# Replacements in a minibinder against a bacterial secreted protein

The target is a secreted protein from bacteria: MKHTALIALTLGLLAPLAAHAAQDLPTLYQAFEEAGNSTLSMEELNQTVTFTAVALGVSSNMAGEPLIEAGDDQGNVLARLTSDDEQQAAKLGALEEGAVFTASCTLQFSSGTDYLSFGDCTIK

The starting binder is: DEEEERYRREAREYLEYLARKLAAGGPASVSPSERRRFRKFYKFFKQFSGLERSARTIARLLR

In silico complex, binder last:
């Protein structure tokens, strides 16, 4: 009986997990909202993030660059995704509205927006 | 209705962010991805009244 109690306590010390190693987009968006709609203080800023999301259609930014709006399964746009790689940009643009997809992207700085900005996206 | 003003504000915030990084850590503190994004929008930053000087200064420092 003494071994069981000690083993249980020991096992409790071995379960730390790194936050945000792989996430869904709504969880990352919640962190953004909690930071005041700014990525300035987010650990993910300028890091590659892998996430799942729903494709919500093609749009463009102020430079006329095509982008994919991504969000949750309720149709809420949570992020805008771009890639400078021609092949990856074509894959993003080929996503059907409503398709669930996984991407690895670099989280970019943004402040005061209703969406996250991701660049250098690759579709998995 | 105020989409252009929103873009101007976003551009200002981004340029201020880059300026703070450059002041604190110099050109090495700005990532390759950040440099590509800046170059992509450079001519559009110059179109916004009040942002051209800031954009040109950042461009000079990132060369």
């Amino acid at each position: 009986m003494k071994h069981t109690a000690l083993i249980a306590l020991t096992l409790g010390l071995l379960a730390p997990l790194a936050a945000h190693a792989a996430q869904d987009l709504p969880t990352l968006y919640q962190a953004f909202e909690e930071a005041g709609n700014s990525t300035l203080s987010m650990e993910e800023l300028n890091q590659t993030v892998t996430f799942t999301a729903v494709a919500l259609g093609v749009s463009s930014n102020m430079a006329g660059e095509p982008l994919i709006e991504a969000g949750d399964d309720q149709g809420n746009v949570l992020a805008r995704l771009t890639s400078d790689d021609e092949q990856q940009a074509a894959k993003l643009g080929a996503l059907e509205e409503g398709a669930v997809f996984t991407a690895s992207c670099t989280l970019q700085f943004s402040s005061g927006t209703d969406y996250l900005s991701f660049g250098d996206c690759t579709i998995k | 209705d105020e989409e252009e003003e929103r873009y101007r504000r976003e551009a200002r915030e981004y340029l201020e962010y880059l300026a703070r990084k450059l002041a604190a850590g110099g050109p090495a503190s700005v990532s390759p991805s950040e440099r590509r994004r800046f170059r992509k929008f450079y001519k559009f930053f110059k179109q916004f009244s009040g942002l051209e000087r800031s954009a040109r200064t950042i461009a000079r420092l990132l060369r």

All structures and binding effects described here are computed, not measured.

## Y7F and E34R

Could Y7F with E34R weaken the starting binder's interaction with the target?

Prediction: Yes, it likely weakens it greatly. In the starting design, our first reference, binder Tyr7 on helix 1 rests against target Met62, and binder Glu34 on helix 2 hydrogen-bonds to target Asn46. The variant cannot be placed reliably. Reversing the charge at position 34 may matter more than removing a hydroxyl, but neither replacement is tested alone.

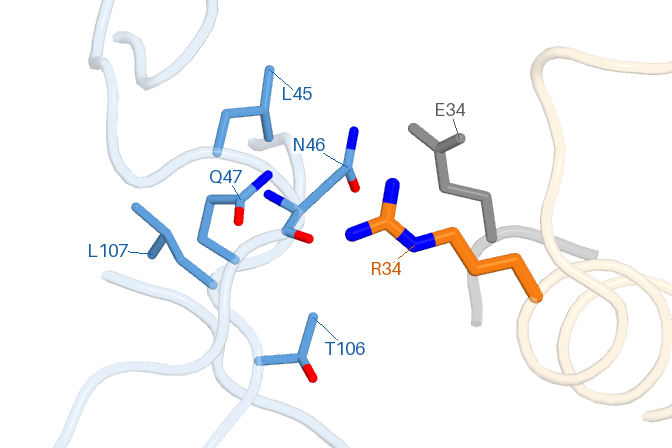
E34R overlaid on the reference pose, with the old side chain gray, the new one orange and target residues, including Asn46, blue. Each close-up shows one of several predicted models, with close polar atoms joined by dashes; the discussion ignores those that don't recur across predictions.

## Y17F, S31T, E34L and K40R

Do Y17F, S31T, E34L and K40R leave binding intact?

Prediction: No, they severely impair it, and no dependable pose emerges. Binder Tyr17 and Glu34 lose the groups that hydrogen-bond to target Asn46, which binder Ser31 only grazes. Arginine keeps the charge of binder Lys40 but may fit target Glu65 and Asp84 differently.

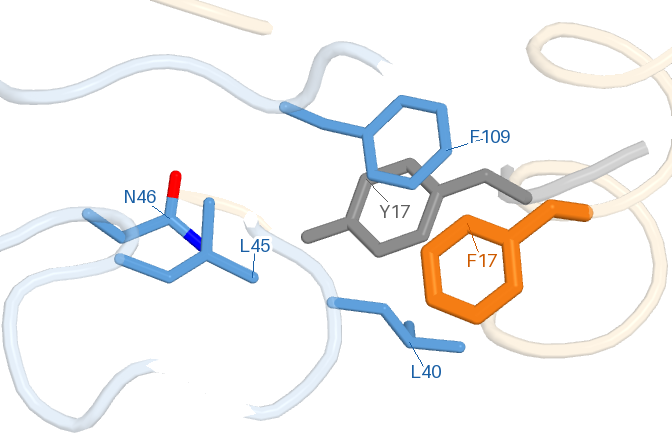
Y17F overlaid on the reference pose near target Leu40, Leu45, Asn46 and Phe109.

## K40H and F44L

What happens to binding with K40H and F44L?

Prediction: It gets weaker. Binder Lys40 forms salt bridges with target Glu65 and Asp84, whereas the shorter, mostly neutral histidine hydrogen-bonds only to Glu65. Binder Leu44 keeps phenylalanine's contact with target Ala63 and adds Met62, so the lost charge seems the likelier cause.

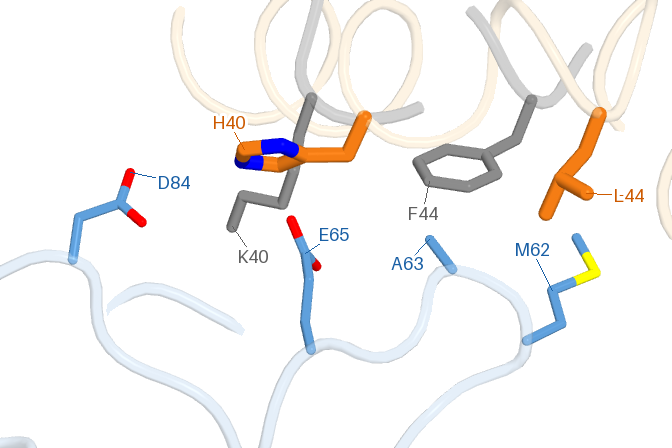
K40H and F44L beside target Met62, Ala63, Glu65 and Asp84.

## E34D and R37W

Do E34D and R37W raise, lower or preserve binding?

Prediction: They lower it. Binder Trp37 still lies against target Gln108 but lacks arginine's hydrogen bond to the target's Phe109 backbone. The shorter binder Asp34 keeps its bond to target Asn46 but loses the packing. Binder Ser31 now engages Asn46, while Ser33 releases target Asp120.

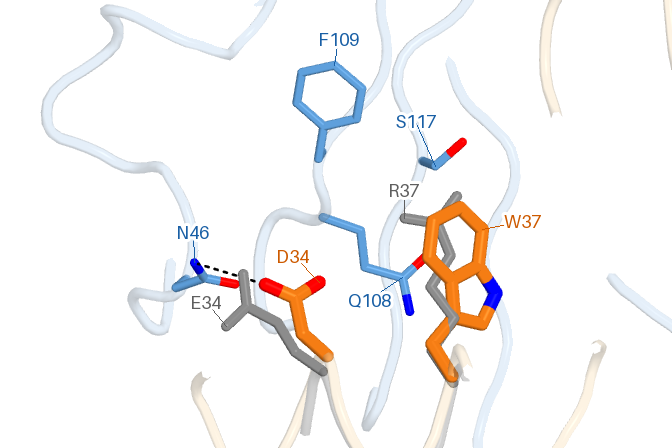
R37W and E34D beside target Asn46, Gln108 and Phe109.

## Y14F and Q47F

Is Y14F with Q47F favourable or unfavourable for binding?

Prediction: Favourable, and this variant becomes the reference. Binder position 14 only brushes target Phe109 before and after, and position 47 has no lasting contact. Elsewhere, binder Glu3 gains a salt bridge with target Arg80, and binder Glu4 and Glu10 settle against target Met62 and Tyr115, respectively. Binder Phe41 leaves target Asn61, Met62 and Ala63. The benefit may come indirectly from how helix 1 sits.

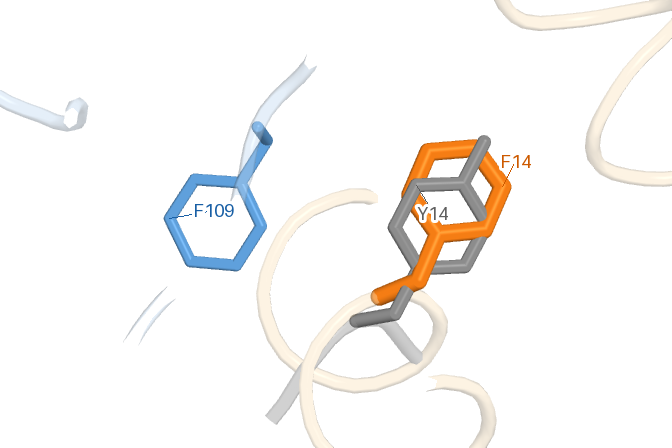
Y14F beside target Phe109.

## E10R, E13R, K40S and F44L

Could E10R, E13R, K40S and F44L weaken the interaction?

Prediction: Yes, probably by a lot, leaving the pose uncertain. In the reference, binder Glu10 hydrogen-bonds to target Tyr115, Glu13 skims target Phe109 and Ser111, and Phe44 meets target Ala63. Serine cannot replace the salt bridges of binder Lys40, and the charge reversals on helix 1 may add to the cost.

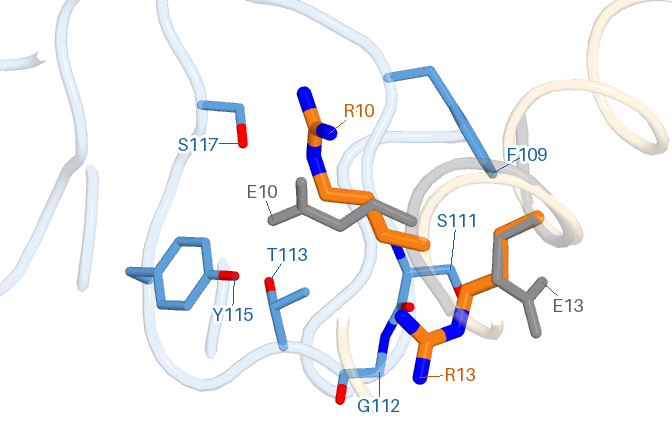
E10R and E13R overlaid on the reference pose near target Phe109, Ser111 and Tyr115.

## R6D and Y17I

Do R6D and Y17I leave binding intact?

Prediction: No, it falls sharply, with no trustworthy pose. Binder Arg6 leans on target Tyr115 near the like-charged Arg80, so aspartate might ease repulsion while sacrificing packing. Binder Tyr17 nestles against target Leu40, Leu45 and Phe109, and isoleucine has neither its ring nor its hydroxyl for target Asn46.

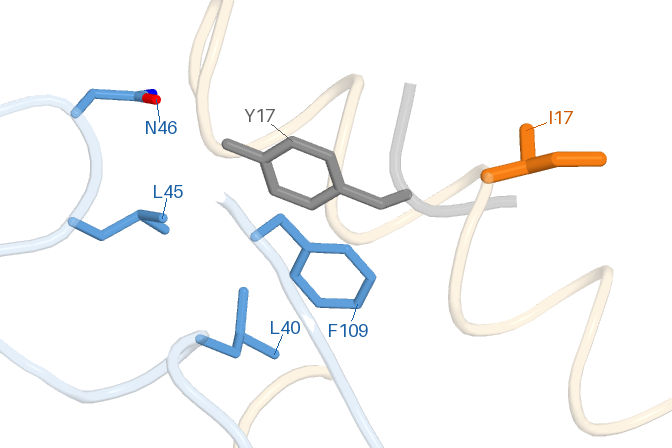
Y17I beside target Leu40, Leu45, Asn46 and Phe109.

## S33K and R37Y

What happens if we go with S33K and R37Y?

Prediction: Binding gets much weaker. The reference has hydrogen bonds from binder Ser33 to target Asp120 and from binder Arg37 to the target's Phe109 backbone. Lysine could in principle pair with Asp120, but no convincing complex forms, perhaps because these bonds depend on side-chain length and shape.

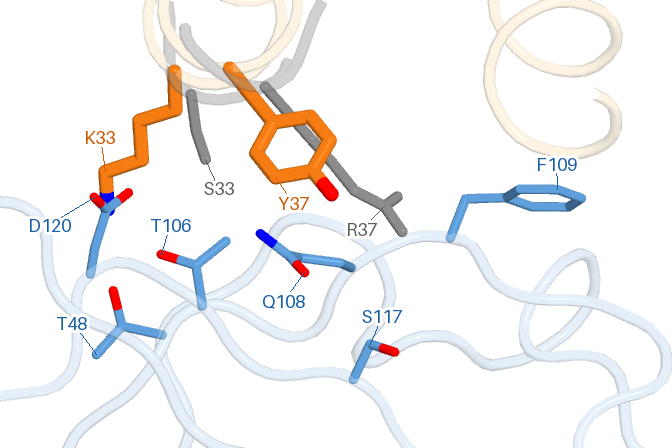
S33K and R37Y overlaid on the reference pose near target Gln108, Phe109 and Asp120.

## R6L, E10L, Y17R and E34D

Do R6L, E10L, Y17R and E34D raise, lower or preserve binding?

Prediction: They lower it greatly, and the placement is unresolved. Leucines replace binder Arg6 and Glu10, both partners of target Tyr115, and binder Glu34 is shortened beside target Asn46. Y17R puts a charge where the ring covers a hydrophobic target patch, plausibly a costly mismatch.

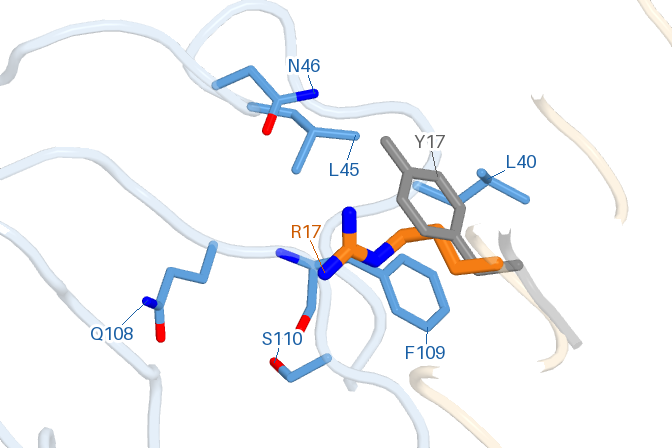
Y17R overlaid on the reference pose near target Leu40, Leu45 and Phe109.

## D1S, E13S, S49G and R63Q

Are D1S, E13S, S49G and R63Q favourable or unfavourable together?

Prediction: Favourable, and all are carried into the new reference. Binder Ser13, like the glutamate before it, only grazes target Phe109 and Ser111. The other replacements lie in loops without steady target contact, and binder Arg36 loses its salt bridge to target Asp84. The contacts do not explain the gain.

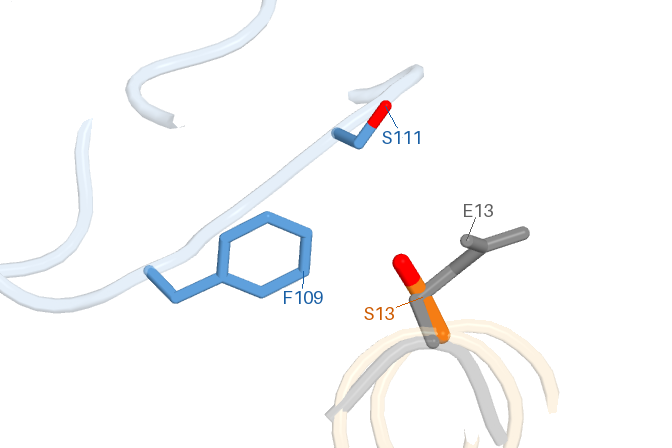
E13S beside target Phe109 and Ser111.

## S31T and K43R

Could S31T with K43R weaken the interaction?

Prediction: Unlikely; the pair should strengthen it, and it joins the reference. In the binder loop before helix 2, Thr31 fits against target Asn46, which serine hardly reaches. Binder position 43 stays out of contact. Binder Arg36 regains target Asp84, while Glu3 and Phe44 lose contact with target Asn61 and Ala63, respectively. Threonine's extra methyl may help, though its effect is not isolated.

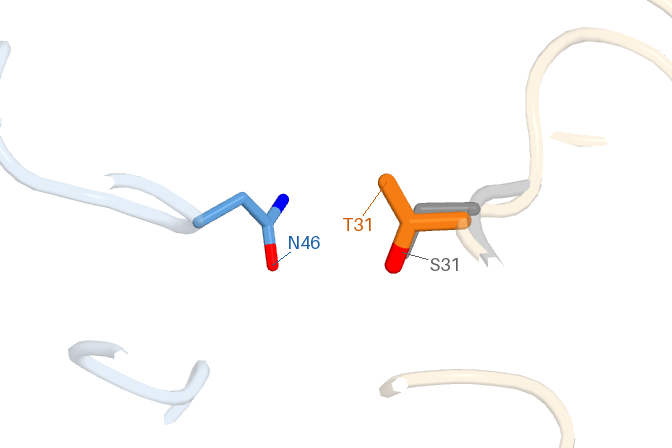
S31T beside target Asn46.

## A24R and S29A

Do A24R and S29A leave binding intact?

Prediction: No, they impair it. Neither position holds a target contact before or after, yet binder Phe14 and Glu34 lose their packing against target Phe109 and Asn46, respectively. Altering the end of helix 1 and the following loop may shift the helices.

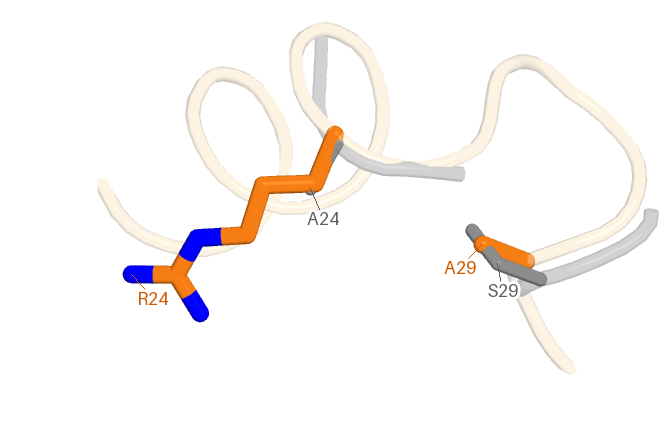
A24R and S29A, with no target residue close enough to draw.

## E3R and Y7M

What happens to binding with E3R and Y7M?

Prediction: It weakens. Binder Arg3 gives up glutamate's salt bridge to target Arg80 and its contact with Met62. Binder Met7 keeps tyrosine's contact with target Met62 but loses Asn61. Binder Glu4 and Arg6 also disengage as Phe41 returns to the target, suggesting that the start of helix 1 loosens.

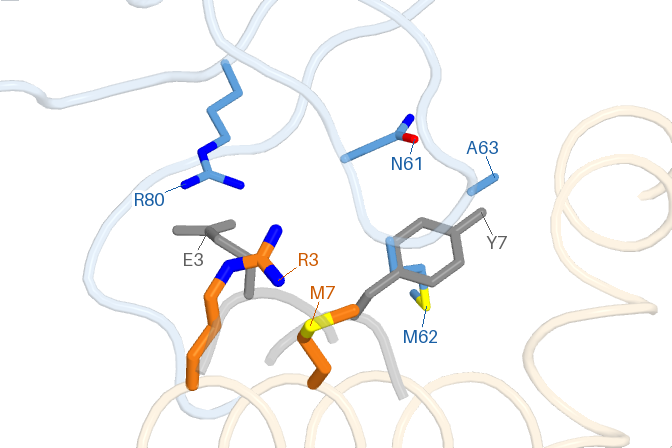
Y7M and E3R beside target Asn61, Met62 and Arg80.

## Y7W and A11I

Do Y7W and A11I raise, lower or preserve binding?

Prediction: They lower it. Binder Trp7 still meets target Asn61 and Met62, and position 11 remains out of contact. Binder Phe44 regains target Ala63, but Arg6 and Phe14 part from target Tyr115 and Phe109, respectively. The added bulk may displace helix 1.

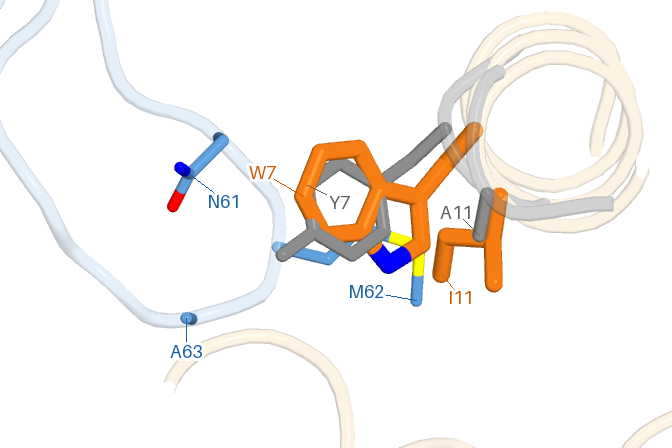
Y7W and A11I beside target Asn61, Met62 and Ala63.

## E4D, S33F, R36Q and K40N

Are E4D, S33F, R36Q and K40N favourable or unfavourable together?

Prediction: Strongly unfavourable, with no reliable binding mode. Neutral amides cannot reproduce the salt bridges from binder Arg36 and Lys40 to the target's acidic patch of Glu65, Asp84 and Asp120. S33F removes the hydroxyl that bonds to Asp120, and E4D shortens a side chain touching target Met62. Lost charge pairing is a likely contributor.

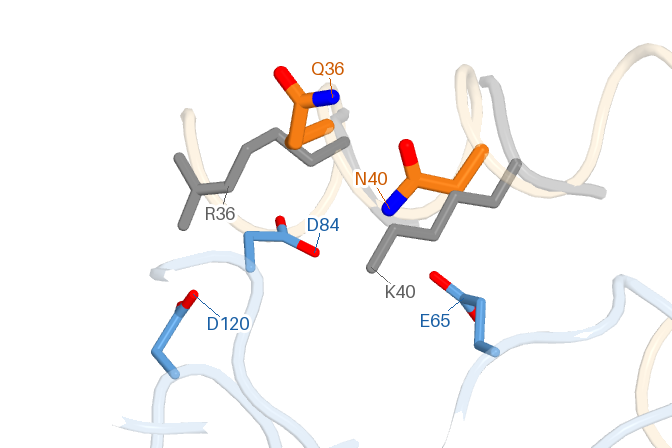
K40N and R36Q overlaid on the reference pose near target Glu65, Asp84 and Asp120.

## K46E and T57R

Could K46E with T57R weaken the interaction?

Prediction: Unlikely; it should stay similar, and the reference is kept. Binder positions 46 on helix 2 and 57 on helix 3 have no persistent target contact in either design, which probably explains why they tolerate changes in charge.

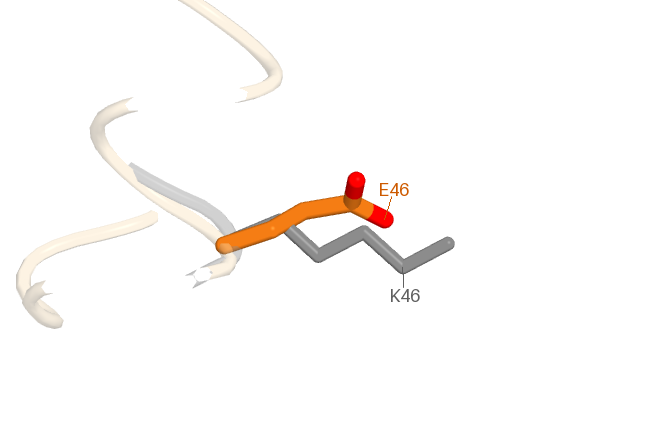
K46E, with no target residue close enough to draw.

## E3R and G26D

Do E3R and G26D leave binding intact?

Prediction: Yes, essentially untouched, and the reference stays. Binder Arg3 loses the salt bridge to target Arg80, but here it keeps target Met62 and hydrogen-bonds to the target's Ser60 backbone. Binder loop position 26 stays clear of the target. The salt bridge thus appears dispensable, and the earlier loss with E3R may owe more to Y7M or to that pairing.

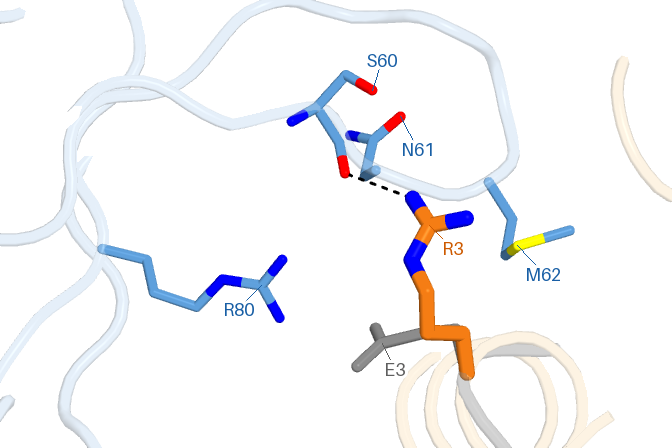
E3R beside target Ser60, Met62 and Arg80.

## The resulting design

The best design carries D1S, E13S, Y14F, S31T, K43R, Q47F, S49G and R63Q. Its interface is confidently modelled, and it is predicted to bind far better than the start.

Its sequence is: SEEEERYRREARSFLEYLARKLAAGGPASVTPSERRRFRKFYRFFKFFGGLERSARTIARLLQ

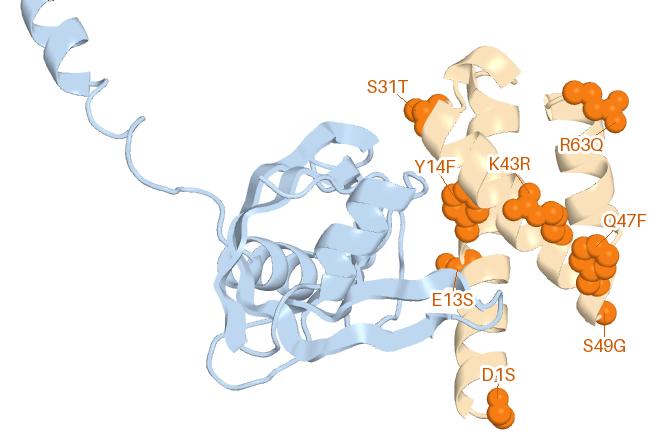
The final complex, with the target pale blue, the binder pale orange and side chains that differ from the start as orange spheres.

## What does this target want from a binder?

On helix 1, the predictions favour tyrosine at binder position 17, with its ring on target Leu40, Leu45 and Phe109 and its hydroxyl at Asn46. They also favour binder Tyr7 against target Asn61 and Met62, and binder Glu10 bonded to target Tyr115. Binder Thr31 and Glu34 suit target Asn46.

On helix 2, they favour long, positive side chains at binder positions 36 and 40 and a small hydroxyl at 33, facing target Glu65, Asp84 and Asp120. Binder Arg37 reaches the target's Phe109 backbone.

They argue against removing those positive charges, replacing Tyr17, putting aromatics at 37 or adding bulk at 7 and 11. Because replacements come in groups, each preference is an inference. The predicted gains all come from changes at or beyond the edge of the interface, with its central residues retained.